Design review: a 75-residue minibinder against a Bradyrhizobium transcriptional regulator

The target is the putative transcriptional regulatory protein from Bradyrhizobium, possibly a single domain of it.

Target sequence: MIEGELRRRFREEFDFTMPRFDVLAQLDREPSGLVLGELPKRLMVSAGNLTPIVDRLVADGYITRTASNLDRRVQIVCMTVEGRKTFRRMAKSHGAWLAELLADFPADRFDGLIGELDDLKGAVRDALQKP

Starting design, the first reference: SDIIELFSGLSPVTKGEIVSVYAKKAGEGNAELVKYPFLRPNRKEAREELEKTTSPRVSRLARLIRELFLDDDDQ

Computed backbone of the complex, before any changes:
């Protein structure tokens, strides 16, 4: 399974976890930071599962958490310089791992996958259009 | 069935990277740009970014994966 292999490689090469990598990926896109409360939906995780991940990233120096100037009850998370450097190394490896895992899956096999996904979408759309 | 299980267990950034792998195999130049729409929570913004940054075939795969496995922001 792809997820299990990626998890193993993050642990072995970086002593890191996929949830932490996913948080950094969101923040890499947002250099000014994100409202902490927005992260659970972006990551498709519960707020309760997110708190220890954020705490660990702060403790390791990869992100900061500060109160918003507009509303002190709102927490802003932002990636540090070290966090961005670490993320870039991991993102490069993440891409290389997936390219390796999919090496024997050529573009025309992906085109077949697109067709199957399109059929699934059509079936769902047809079901939703019924009275 | 195995396709559904594969994608439903992957994070948005990993789904984006799989589409990036396809873009490379299909000869697209900038796999980085394919990843970013998967990180947007807004469906319209994600779709518009995909259509502007990728070829029709790559955009189709990315939209299908997002529509079937990621777009739950109306919950």
């Amino acid at each position: 399974m792809i997820e299990g292999e990626l998890r193993r490689r993050f642990r072995e090469e970086f002593d890191f976890t996929m949830p932490r990598f996913d948080v950094l990926a969101q923040l890499d896109r947002e250099p000014s930071g994100l409202v902490l409360g927005e992260l659970p939906k972006r990551l498709m995780v519960s707020a309760g599962n997110l708190t220890p991940i954020v705490d660990r990233l702060v403790a390791d120096g990869y992100i900061t958490r500060t109160a918003s100037n507009l509303d002190r009850r709102v927490q802003i998370v932002c990636m540090t310089v070290e966090g961005r450097k670490t993320f870039r190394r991991m993102a490069k490896s993440h891409g290389a791992w997936l390219a390796e895992l999919l090496a024997d899956f050529p573009a025309d096999r992906f085109d077949g996958l697109i067709g199957e996904l399109d059929d699934l979408k059509g079936a769902v759309r047809d079901a939703l259009q019924k009275p | 069935s195995d396709i559904i299980e594969l994608f439903s267990g992957l994070s948005p950034v990993t789904k984006g990277e799989i589409v990036s792998v396809y873009a490379k195999k299909a000869g697209e130049g900038n796999a980085e740009l394919v990843k970013y729409p998967f990180l947007r929570p807004n469906r319209k913004e994600a779709r518009e970014e995909l259509e502007k940054t990728t070829s029709p075939r790559v955009s189709r795969l990315a939209r299908l994966i997002r529509e079937l496995f990621l777009d739950d922001d109306d919950q």

Every structure and every verdict below is a prediction model's view of the interface, not a laboratory result.

Trial 1. Two substitutions were made together: arginine 40 to glutamate and arginine 57 to tyrosine. Arg40, in the loop after the binder's third helix, sat close to target Arg29, a like charge. Arg57, on the fifth helix, made only marginal contact with target Asp111 and Ile114. Should both substitutions be made, the prediction was that recognition of the target would deteriorate, so the starting design stayed the reference. The new Glu40 formed a salt bridge with target Arg29 but came close to the like-charged Glu30. Tyr57 lay against target Phe110, Asp111 and Ile114, with hydrogen bonds to Asp111 and to the backbone of Phe110 and Asp111. Elsewhere, binder Glu49 lost its salt bridge with Arg29, and Lys25 lost its contact with Phe105. The local contacts looked richer, so they do not explain the result, and the pair cannot be separated.

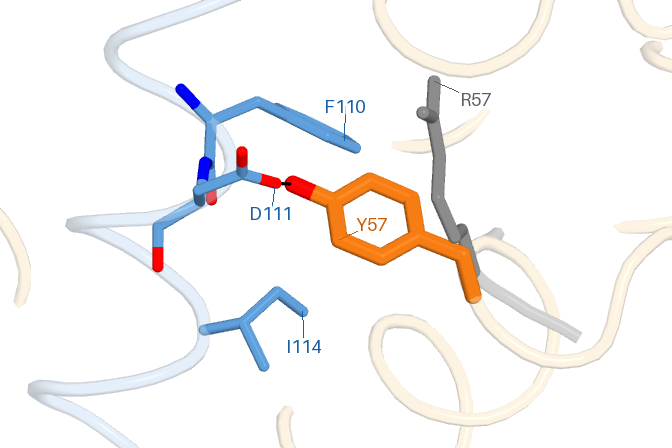
Arginine 57 to tyrosine, with the old side chain in gray, the new one in orange and target residues Phe110, Asp111 and Ile114 in blue. Here and below, any dashes link polar atoms that lie close in one sampled model; some don't hold up in repeat predictions, and the text doesn't count them.

Trial 2. The next pair was valine 13 to tyrosine and proline 37 to alanine. Val13, near the start of the binder's second helix, rested on target Phe21 and Ala25. Pro37, on the third helix, had no steady contact with the target. The variant carrying both was predicted to gain affinity, and it became the new reference. Tyr13 kept Phe21 and Ala25 and reached target Phe87 and His94 as well, while Ala37 still touched nothing on the target. A likely reason is that the larger aromatic side chain covered more of this partly aromatic surface. That remains an inference, since the change at 37 came along with it.

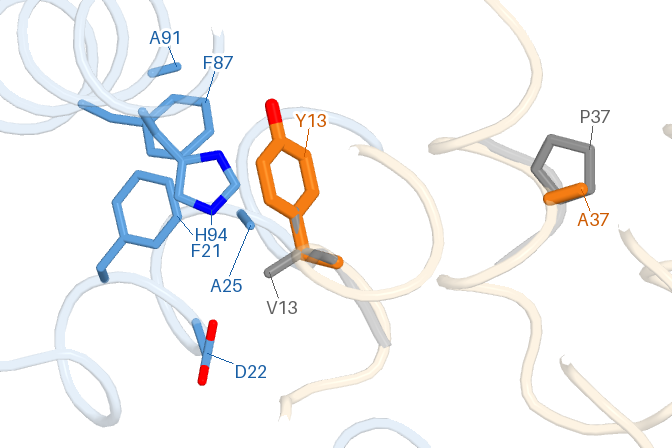
Valine 13 to tyrosine and proline 37 to alanine, shown with target residues Phe21, Asp22, Ala25, Phe87, Ala91 and His94.

Trial 3. Isoleucine 3 to valine was a single substitution on the binder's first helix. Ile3 lay against target Leu113, Glu116 and Leu117. In the presence of valine, predicted binding appeared unaffected, and the reference was kept. Val3 still met Leu113 and Leu117 but no longer Glu116. Away from the site, binder Leu6 lost its contact with target Ile2, and Leu64 lost Asp118. Valine is only slightly smaller and just as nonpolar, which probably explains why so little changed.

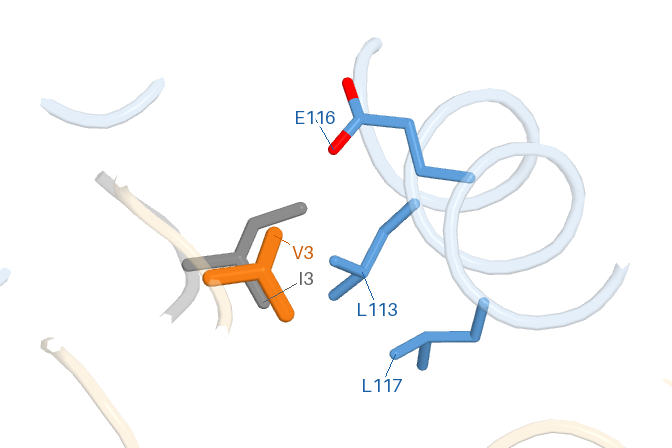
Isoleucine 3 to valine, shown with target residues Leu113, Glu116 and Leu117.

Trial 4. Proline 41 to arginine fell in the loop following the binder's third helix, where Pro41 rested on target Arg42. Of the two, the reference and this variant, the better predicted binder was the reference, which therefore stayed. Arg41 touched both Lys41 and Arg42 of the target and sat close to the like charge of Lys41. Placing a positive side chain beside two positive ones is the likely cost. Some contacts of binder Tyr22 also shifted, including a gained hydrogen bond to target Asp111 and lost contacts with Phe105 and Leu113.

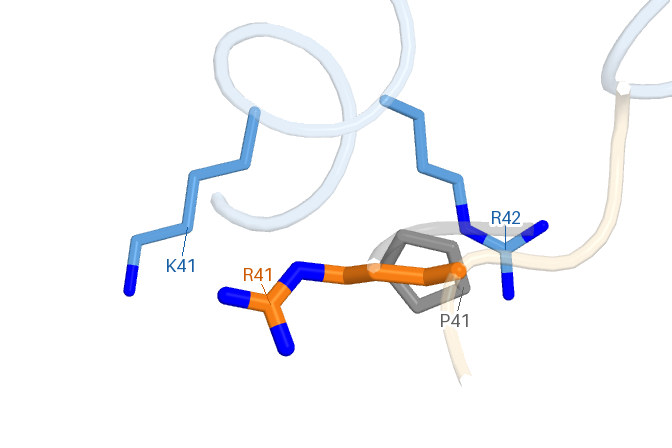
Proline 41 to arginine, shown with target residues Lys41 and Arg42.

Trial 5. Tyrosine 36 to methionine was combined with arginine 60 to glutamate. Tyr36, on the third helix, lay over target Arg29. Arg60, on the fifth helix, touched target Ile114 and formed a salt bridge with Asp118. Swapping in both was predicted to leave the binder weaker, and the reference did not change. Met36 still lay against Arg29, but Glu60 now faced Asp118 with the same charge and no longer touched Ile114. Turning that attraction into a repulsion probably hurt, although the share owed to methionine cannot be read from this trial.

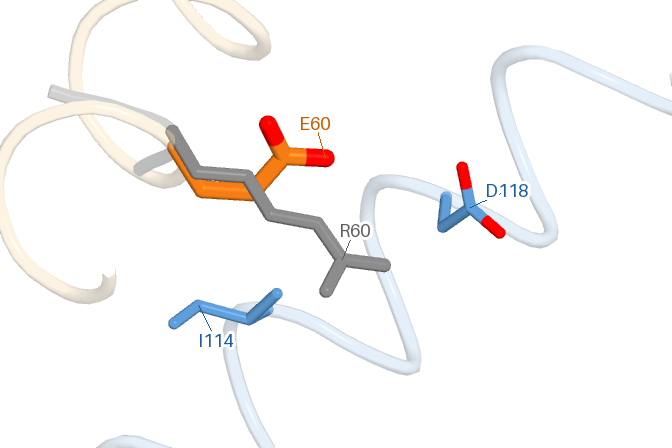
Arginine 60 to glutamate, shown with target residues Ile114 and Asp118.

Trial 6. Lysine 25 to tyrosine and leucine 64 to valine were made together. Lys25, toward the end of the second helix, had a hydrogen bond to the backbone of target Ala103 and lay against Ala107. Leu64, on the fifth helix, rested on target Leu117 and Asp118. Should both be made, predicted recognition would continue unaltered, so the reference was retained. Tyr25 exchanged the old contacts for a hydrogen bond to the backbone of target Ala99, and Val64 kept only Leu117. Tyrosine can also form hydrogen bonds, which may have made up for the lost lysine, but offsetting effects of the two substitutions cannot be ruled out.

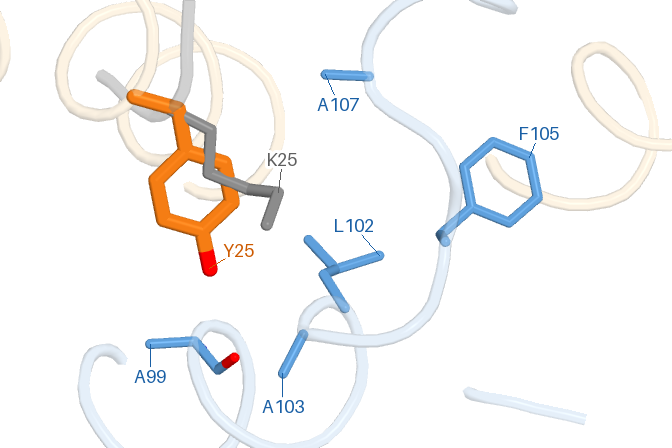
Lysine 25 to tyrosine, shown with target residues Ala99, Leu102, Ala103, Phe105 and Ala107.

Trial 7. Leucine 10 to proline changed the loop joining the binder's first and second helices, where Leu10 rested on target Glu3. The proline variant was predicted to lose a great deal of affinity, and the reference stood. The model could not place this variant on the target with any confidence, so there are no new contacts to discuss. Proline restricts the backbone and has a smaller side chain than leucine; either could have upset this tight turn.

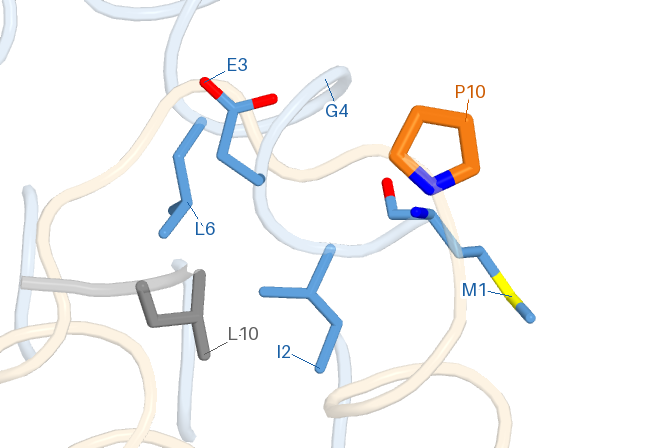
Leucine 10 to proline, with the variant laid onto the earlier design's pose and target residues Met1, Ile2, Glu3, Gly4 and Leu6 drawn.

Trial 8. Glutamate 17 to valine was a single substitution on the second helix. Glu17 had a hydrogen bond to target His94 and also lay against His94, Gly95 and Leu98. In the presence of valine, predicted binding appeared enhanced, and this variant became the reference. Val17 gave up the hydrogen bond and Gly95 but kept His94 and Leu98. A nonpolar side chain probably suits the neighborhood of Leu98 better than a charged one. Farther off, binder Asp74 gained a salt bridge with target Lys41 and Pro12 a contact with Met44, while Tyr13 lost Phe87.

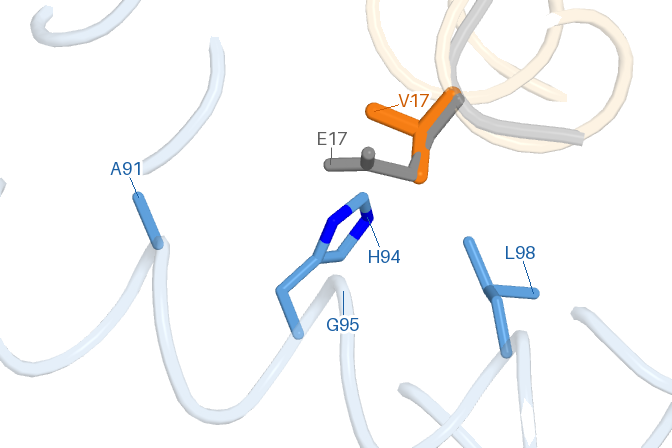
Glutamate 17 to valine, shown with target residues Ala91, His94, Gly95 and Leu98.

Trial 9. Tyrosine 36 to glutamine returned to the third helix, where Tyr36 still lay over target Arg29. Of the reference and the variant, the reference was the better predicted binder and remained in place. Gln36 formed a hydrogen bond to Arg29, and binder Leu39, Arg40 and Glu49 all gained contacts with that same arginine. The extra contacts did not compensate. The likeliest loss is the broad aromatic face of tyrosine, which pairs well with an arginine side chain.

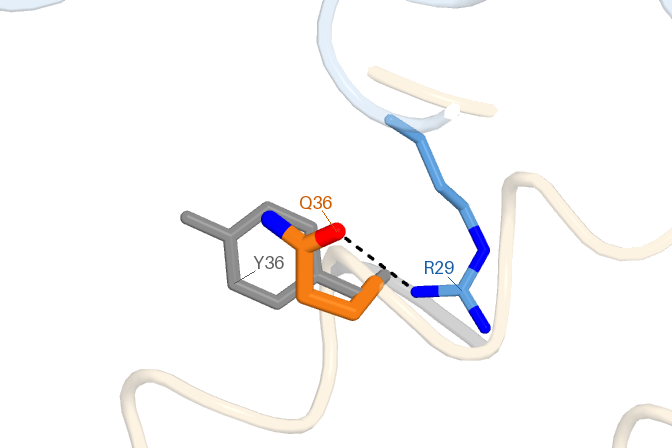
Tyrosine 36 to glutamine, shown with target residue Arg29.

Trial 10. Tyrosine 13 to leucine was paired with proline 41 to tryptophan. Tyr13 touched target Phe21, Ala25 and His94; Pro41 rested on target Arg42. Swapping in both was predicted to leave the binder weaker, and the reference was unchanged. Leu13 kept Phe21 and His94 but lost Ala25. Trp41 lay against target Met44, with a hydrogen bond to the backbone of Arg42. Leucine offers less surface than tyrosine and no aromatic ring, a plausible part of the loss, though the tryptophan may have contributed.

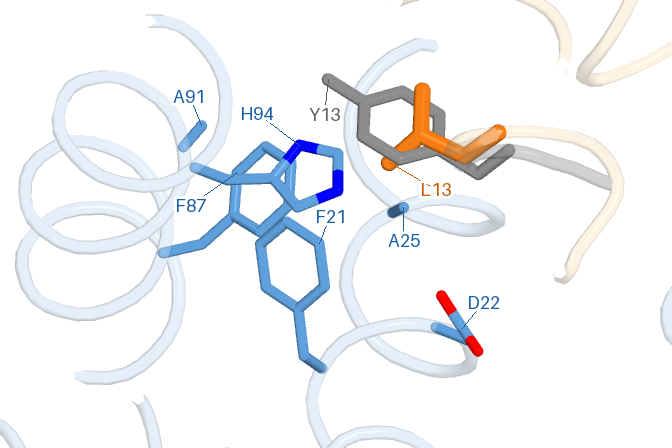
Tyrosine 13 to leucine, shown with target residues Phe21, Asp22, Ala25, Phe87, Ala91 and His94.

Trial 11. Leucine 10 to isoleucine came with phenylalanine 69 to alanine. Leu10, in the loop between the first two helices, now rested on target Ile2 and Glu3. Phe69, at the end of the fifth helix, only grazed target Leu117. Should both be made, recognition was predicted to deteriorate sharply, so neither was carried forward. Ile10 touched the same two target residues as before, and Ala69 touched none. These contacts do not account for so large a drop, and the two substitutions cannot be told apart.

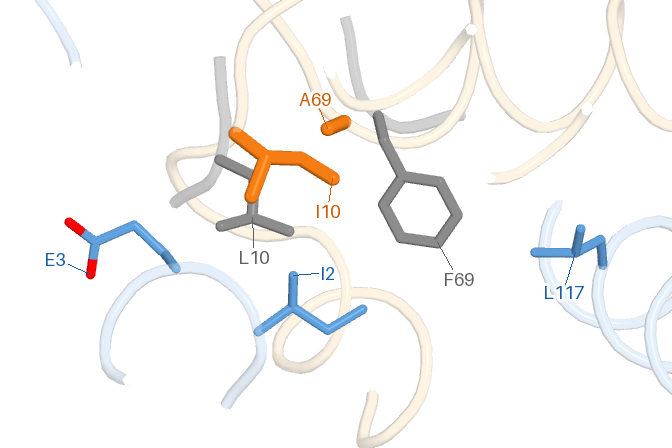
Leucine 10 to isoleucine and phenylalanine 69 to alanine, shown with target residues Ile2, Glu3 and Leu117.

Trial 12. Leucine 10 to arginine tested the same loop position alone, again replacing a side chain that rested on target Ile2 and Glu3. The arginine variant was predicted to lose much of its affinity, and the reference held. No reliable placement on the target emerged, so its contacts are unknown. Arginine is longer and charged, and probably could not fill the nonpolar role leucine had beside Ile2.

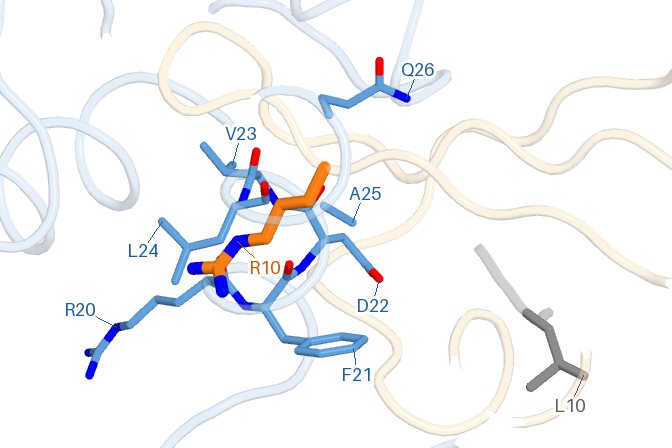
Leucine 10 to arginine, with the variant laid onto the earlier design's pose and target residues Arg20, Phe21, Asp22, Val23, Leu24, Ala25 and Gln26 drawn.

Trial 13. Glycine 9 to lysine was joined by glutamate 67 to aspartate. Gly9, in the loop after the first helix, had only slight contact with target Glu3. Glu67, on the fifth helix, formed a salt bridge with target Lys121. In the presence of both, predicted binding appeared unaffected, and the reference was kept. Lys9 touched Glu3 no more than glycine had, and Asp67 preserved the salt bridge. Keeping the negative charge at 67 fits the unchanged result.

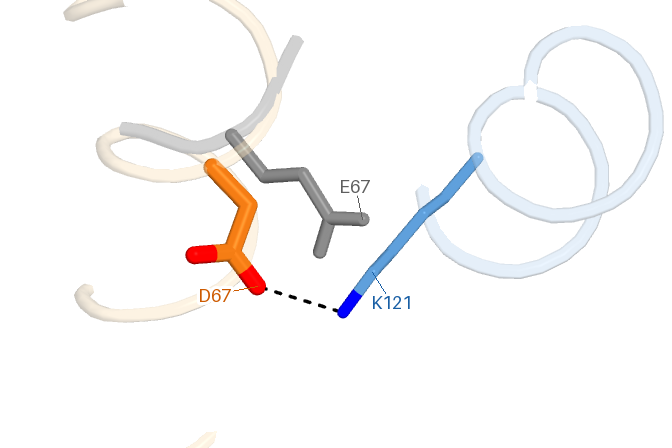
Glutamate 67 to aspartate, shown with target residue Lys121.

Trial 14. Alanine 23 to arginine put a long side chain on the second helix, where Ala23 only just met target Phe110. Of the two, the better predicted binder was the reference, by a wide margin. The variant had no dependable placement on the target. The likely problem is size and charge: arginine needs far more room than alanine, and Ala23 sits among residues that face the target closely.

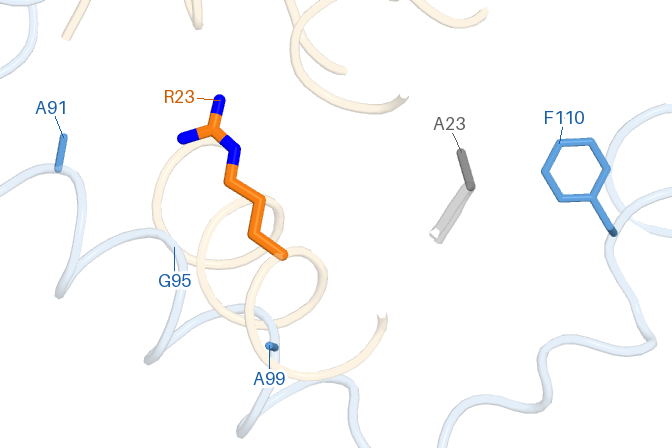
Alanine 23 to arginine, with the variant laid onto the earlier design's pose and target residues Ala91, Gly95, Ala99 and Phe110 drawn.

Trial 15. Leucine 10 to asparagine was another single substitution in the first loop, again removing the side chain set against target Ile2 and Glu3. Swapping it in was predicted to leave a much weaker binder, and the reference stayed. Once more the model found no trustworthy placement. Asparagine is smaller and polar, so it probably could not replace leucine's nonpolar contact.

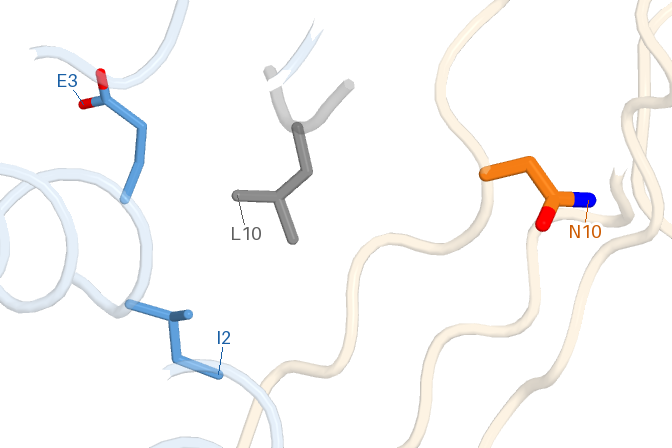
Leucine 10 to asparagine, with the variant laid onto the earlier design's pose and target residues Ile2 and Glu3 drawn.

Trial 16. Glutamate 67 to alanine removed the fifth-helix side chain that formed the salt bridge with target Lys121. Should this be made, predicted recognition would continue unaltered, and the reference was not replaced. Ala67 had no steady contact with the target, and the salt bridge between binder Asp74 and target Lys41 also disappeared. Salt bridges at an exposed edge often add little, because both charges are also well served by water; that may be the case here.

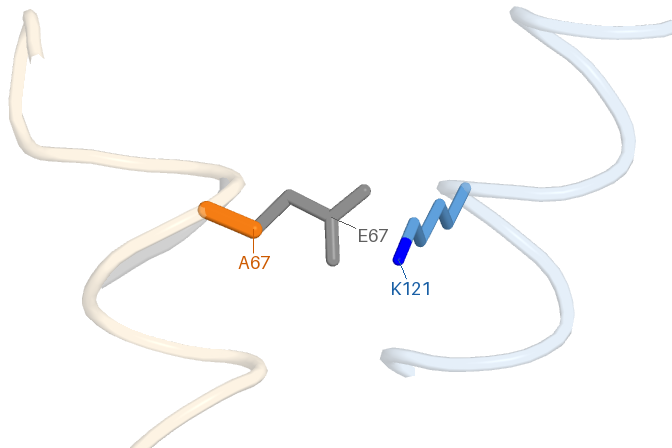
Glutamate 67 to alanine, shown with target residue Lys121.

Trial 17. Valine 58 to lysine changed a fifth-helix residue that met target Phe110 only lightly. The lysine variant was predicted to lose a large amount of affinity, leaving the reference as it was. Its position on the target could not be predicted with confidence. A charged side chain in place of a nonpolar one beside a phenylalanine is a poor match, though the light original contact does not by itself explain so large a loss.

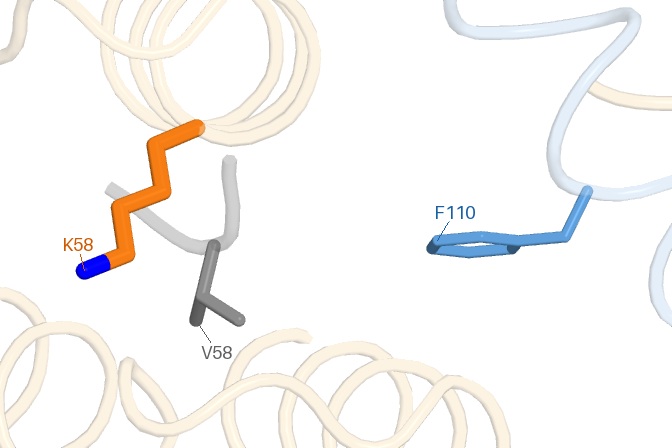
Valine 58 to lysine, shown with target residue Phe110.

Trial 18. Tyrosine 22 to leucine was made on the second helix. Tyr22 lay against target Phe105, Phe110 and Leu113 and had hydrogen bonds to the backbone of Arg109 and Phe110. In the presence of leucine, predicted binding appeared enhanced, and this variant became the reference. Leu22 kept Phe105 and Phe110 but lost Leu113 and both hydrogen bonds. Binder Ala23 gained contact with Phe110, and Lys25 with Phe105. The smaller nonpolar side chain may have let its neighbors settle closer to this greasy patch.

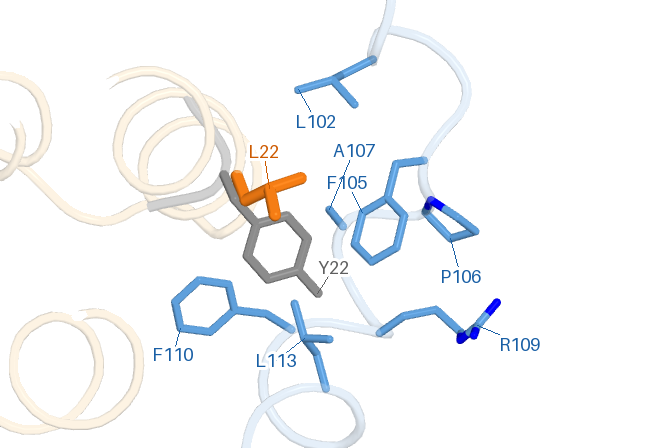
Tyrosine 22 to leucine, shown with target residues Leu102, Phe105, Pro106, Ala107, Arg109, Phe110 and Leu113.

Trial 19. Tyrosine 36 to aspartate was the last substitution, again where Tyr36 lay over target Arg29. Of the reference and the variant, the reference was the better predicted binder. Asp36 formed a salt bridge with Arg29 and still touched it, while binder Val21 lost target Leu98. Even an opposite charge did not make up for the lost tyrosine, which again suggests that the aromatic ring matters here.

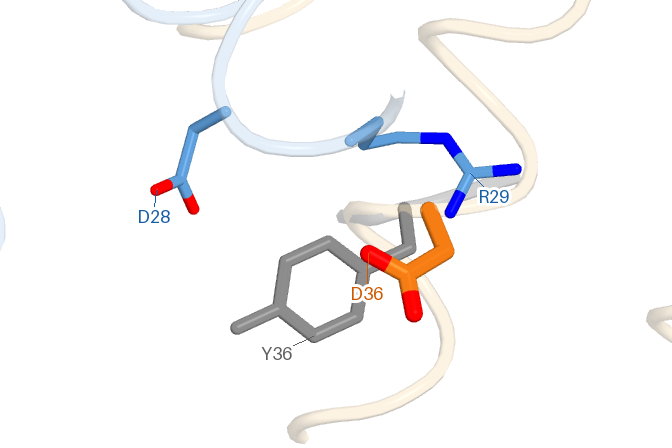
Tyrosine 36 to aspartate, shown with target residues Asp28 and Arg29.

The overall best was the variant from trial 18, carrying tyrosine 13, valine 17, leucine 22 and alanine 37. It was predicted to bind far better than the starting design.

Final design: SDIIELFSGLSPYTKGVIVSVLAKKAGEGNAELVKYAFLRPNRKEAREELEKTTSPRVSRLARLIRELFLDDDDQ

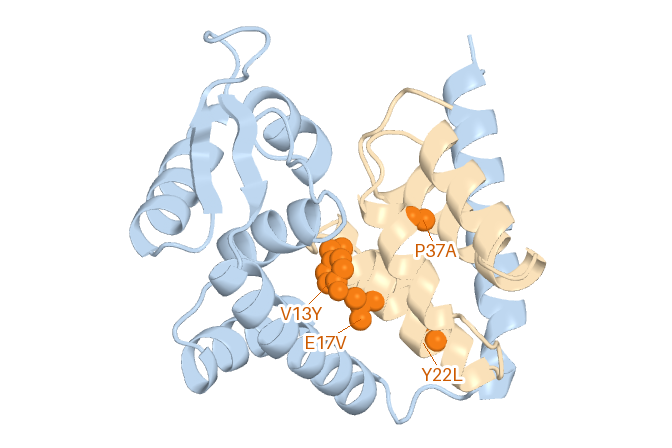
The whole final complex, with the target in pale blue, the binder in pale orange and the side chains that differ from the start as orange spheres.

What this target wants from a binder, as far as the predictions go, is a nonpolar second helix set against its own helices. They favor valine at 17, near target His94 and Leu98, and leucine at 22, against Phe105 and Phe110, even though both gave up hydrogen bonds. They also lean toward tyrosine at 13, over Phe21, Ala25 and His94, though each test there included a second substitution. Position 23 should stay small.

Leucine 10, beside target Ile2 and Glu3, looks the least replaceable. Proline, arginine and asparagine each brought a large predicted loss, as did isoleucine, though that one came with a change at 69. Tyrosine is favored at 36 over target Arg29: glutamine and aspartate each did worse alone, as did methionine in a pair. Valine 58 should not become lysine.

Charge matters unevenly. Arginine at 41 is best avoided near target Lys41 and Arg42, and keeping arginine at 60, opposite Asp118, seems prudent, though its reversal was tested only in a pair. The salt bridge from 67 to Lys121 appears dispensable, and isoleucine 3 tolerates valine. The predictions thus favor nonpolar fit at the center over extra polar contacts, and a new hydrogen bond or salt bridge alone is weak evidence of a better design.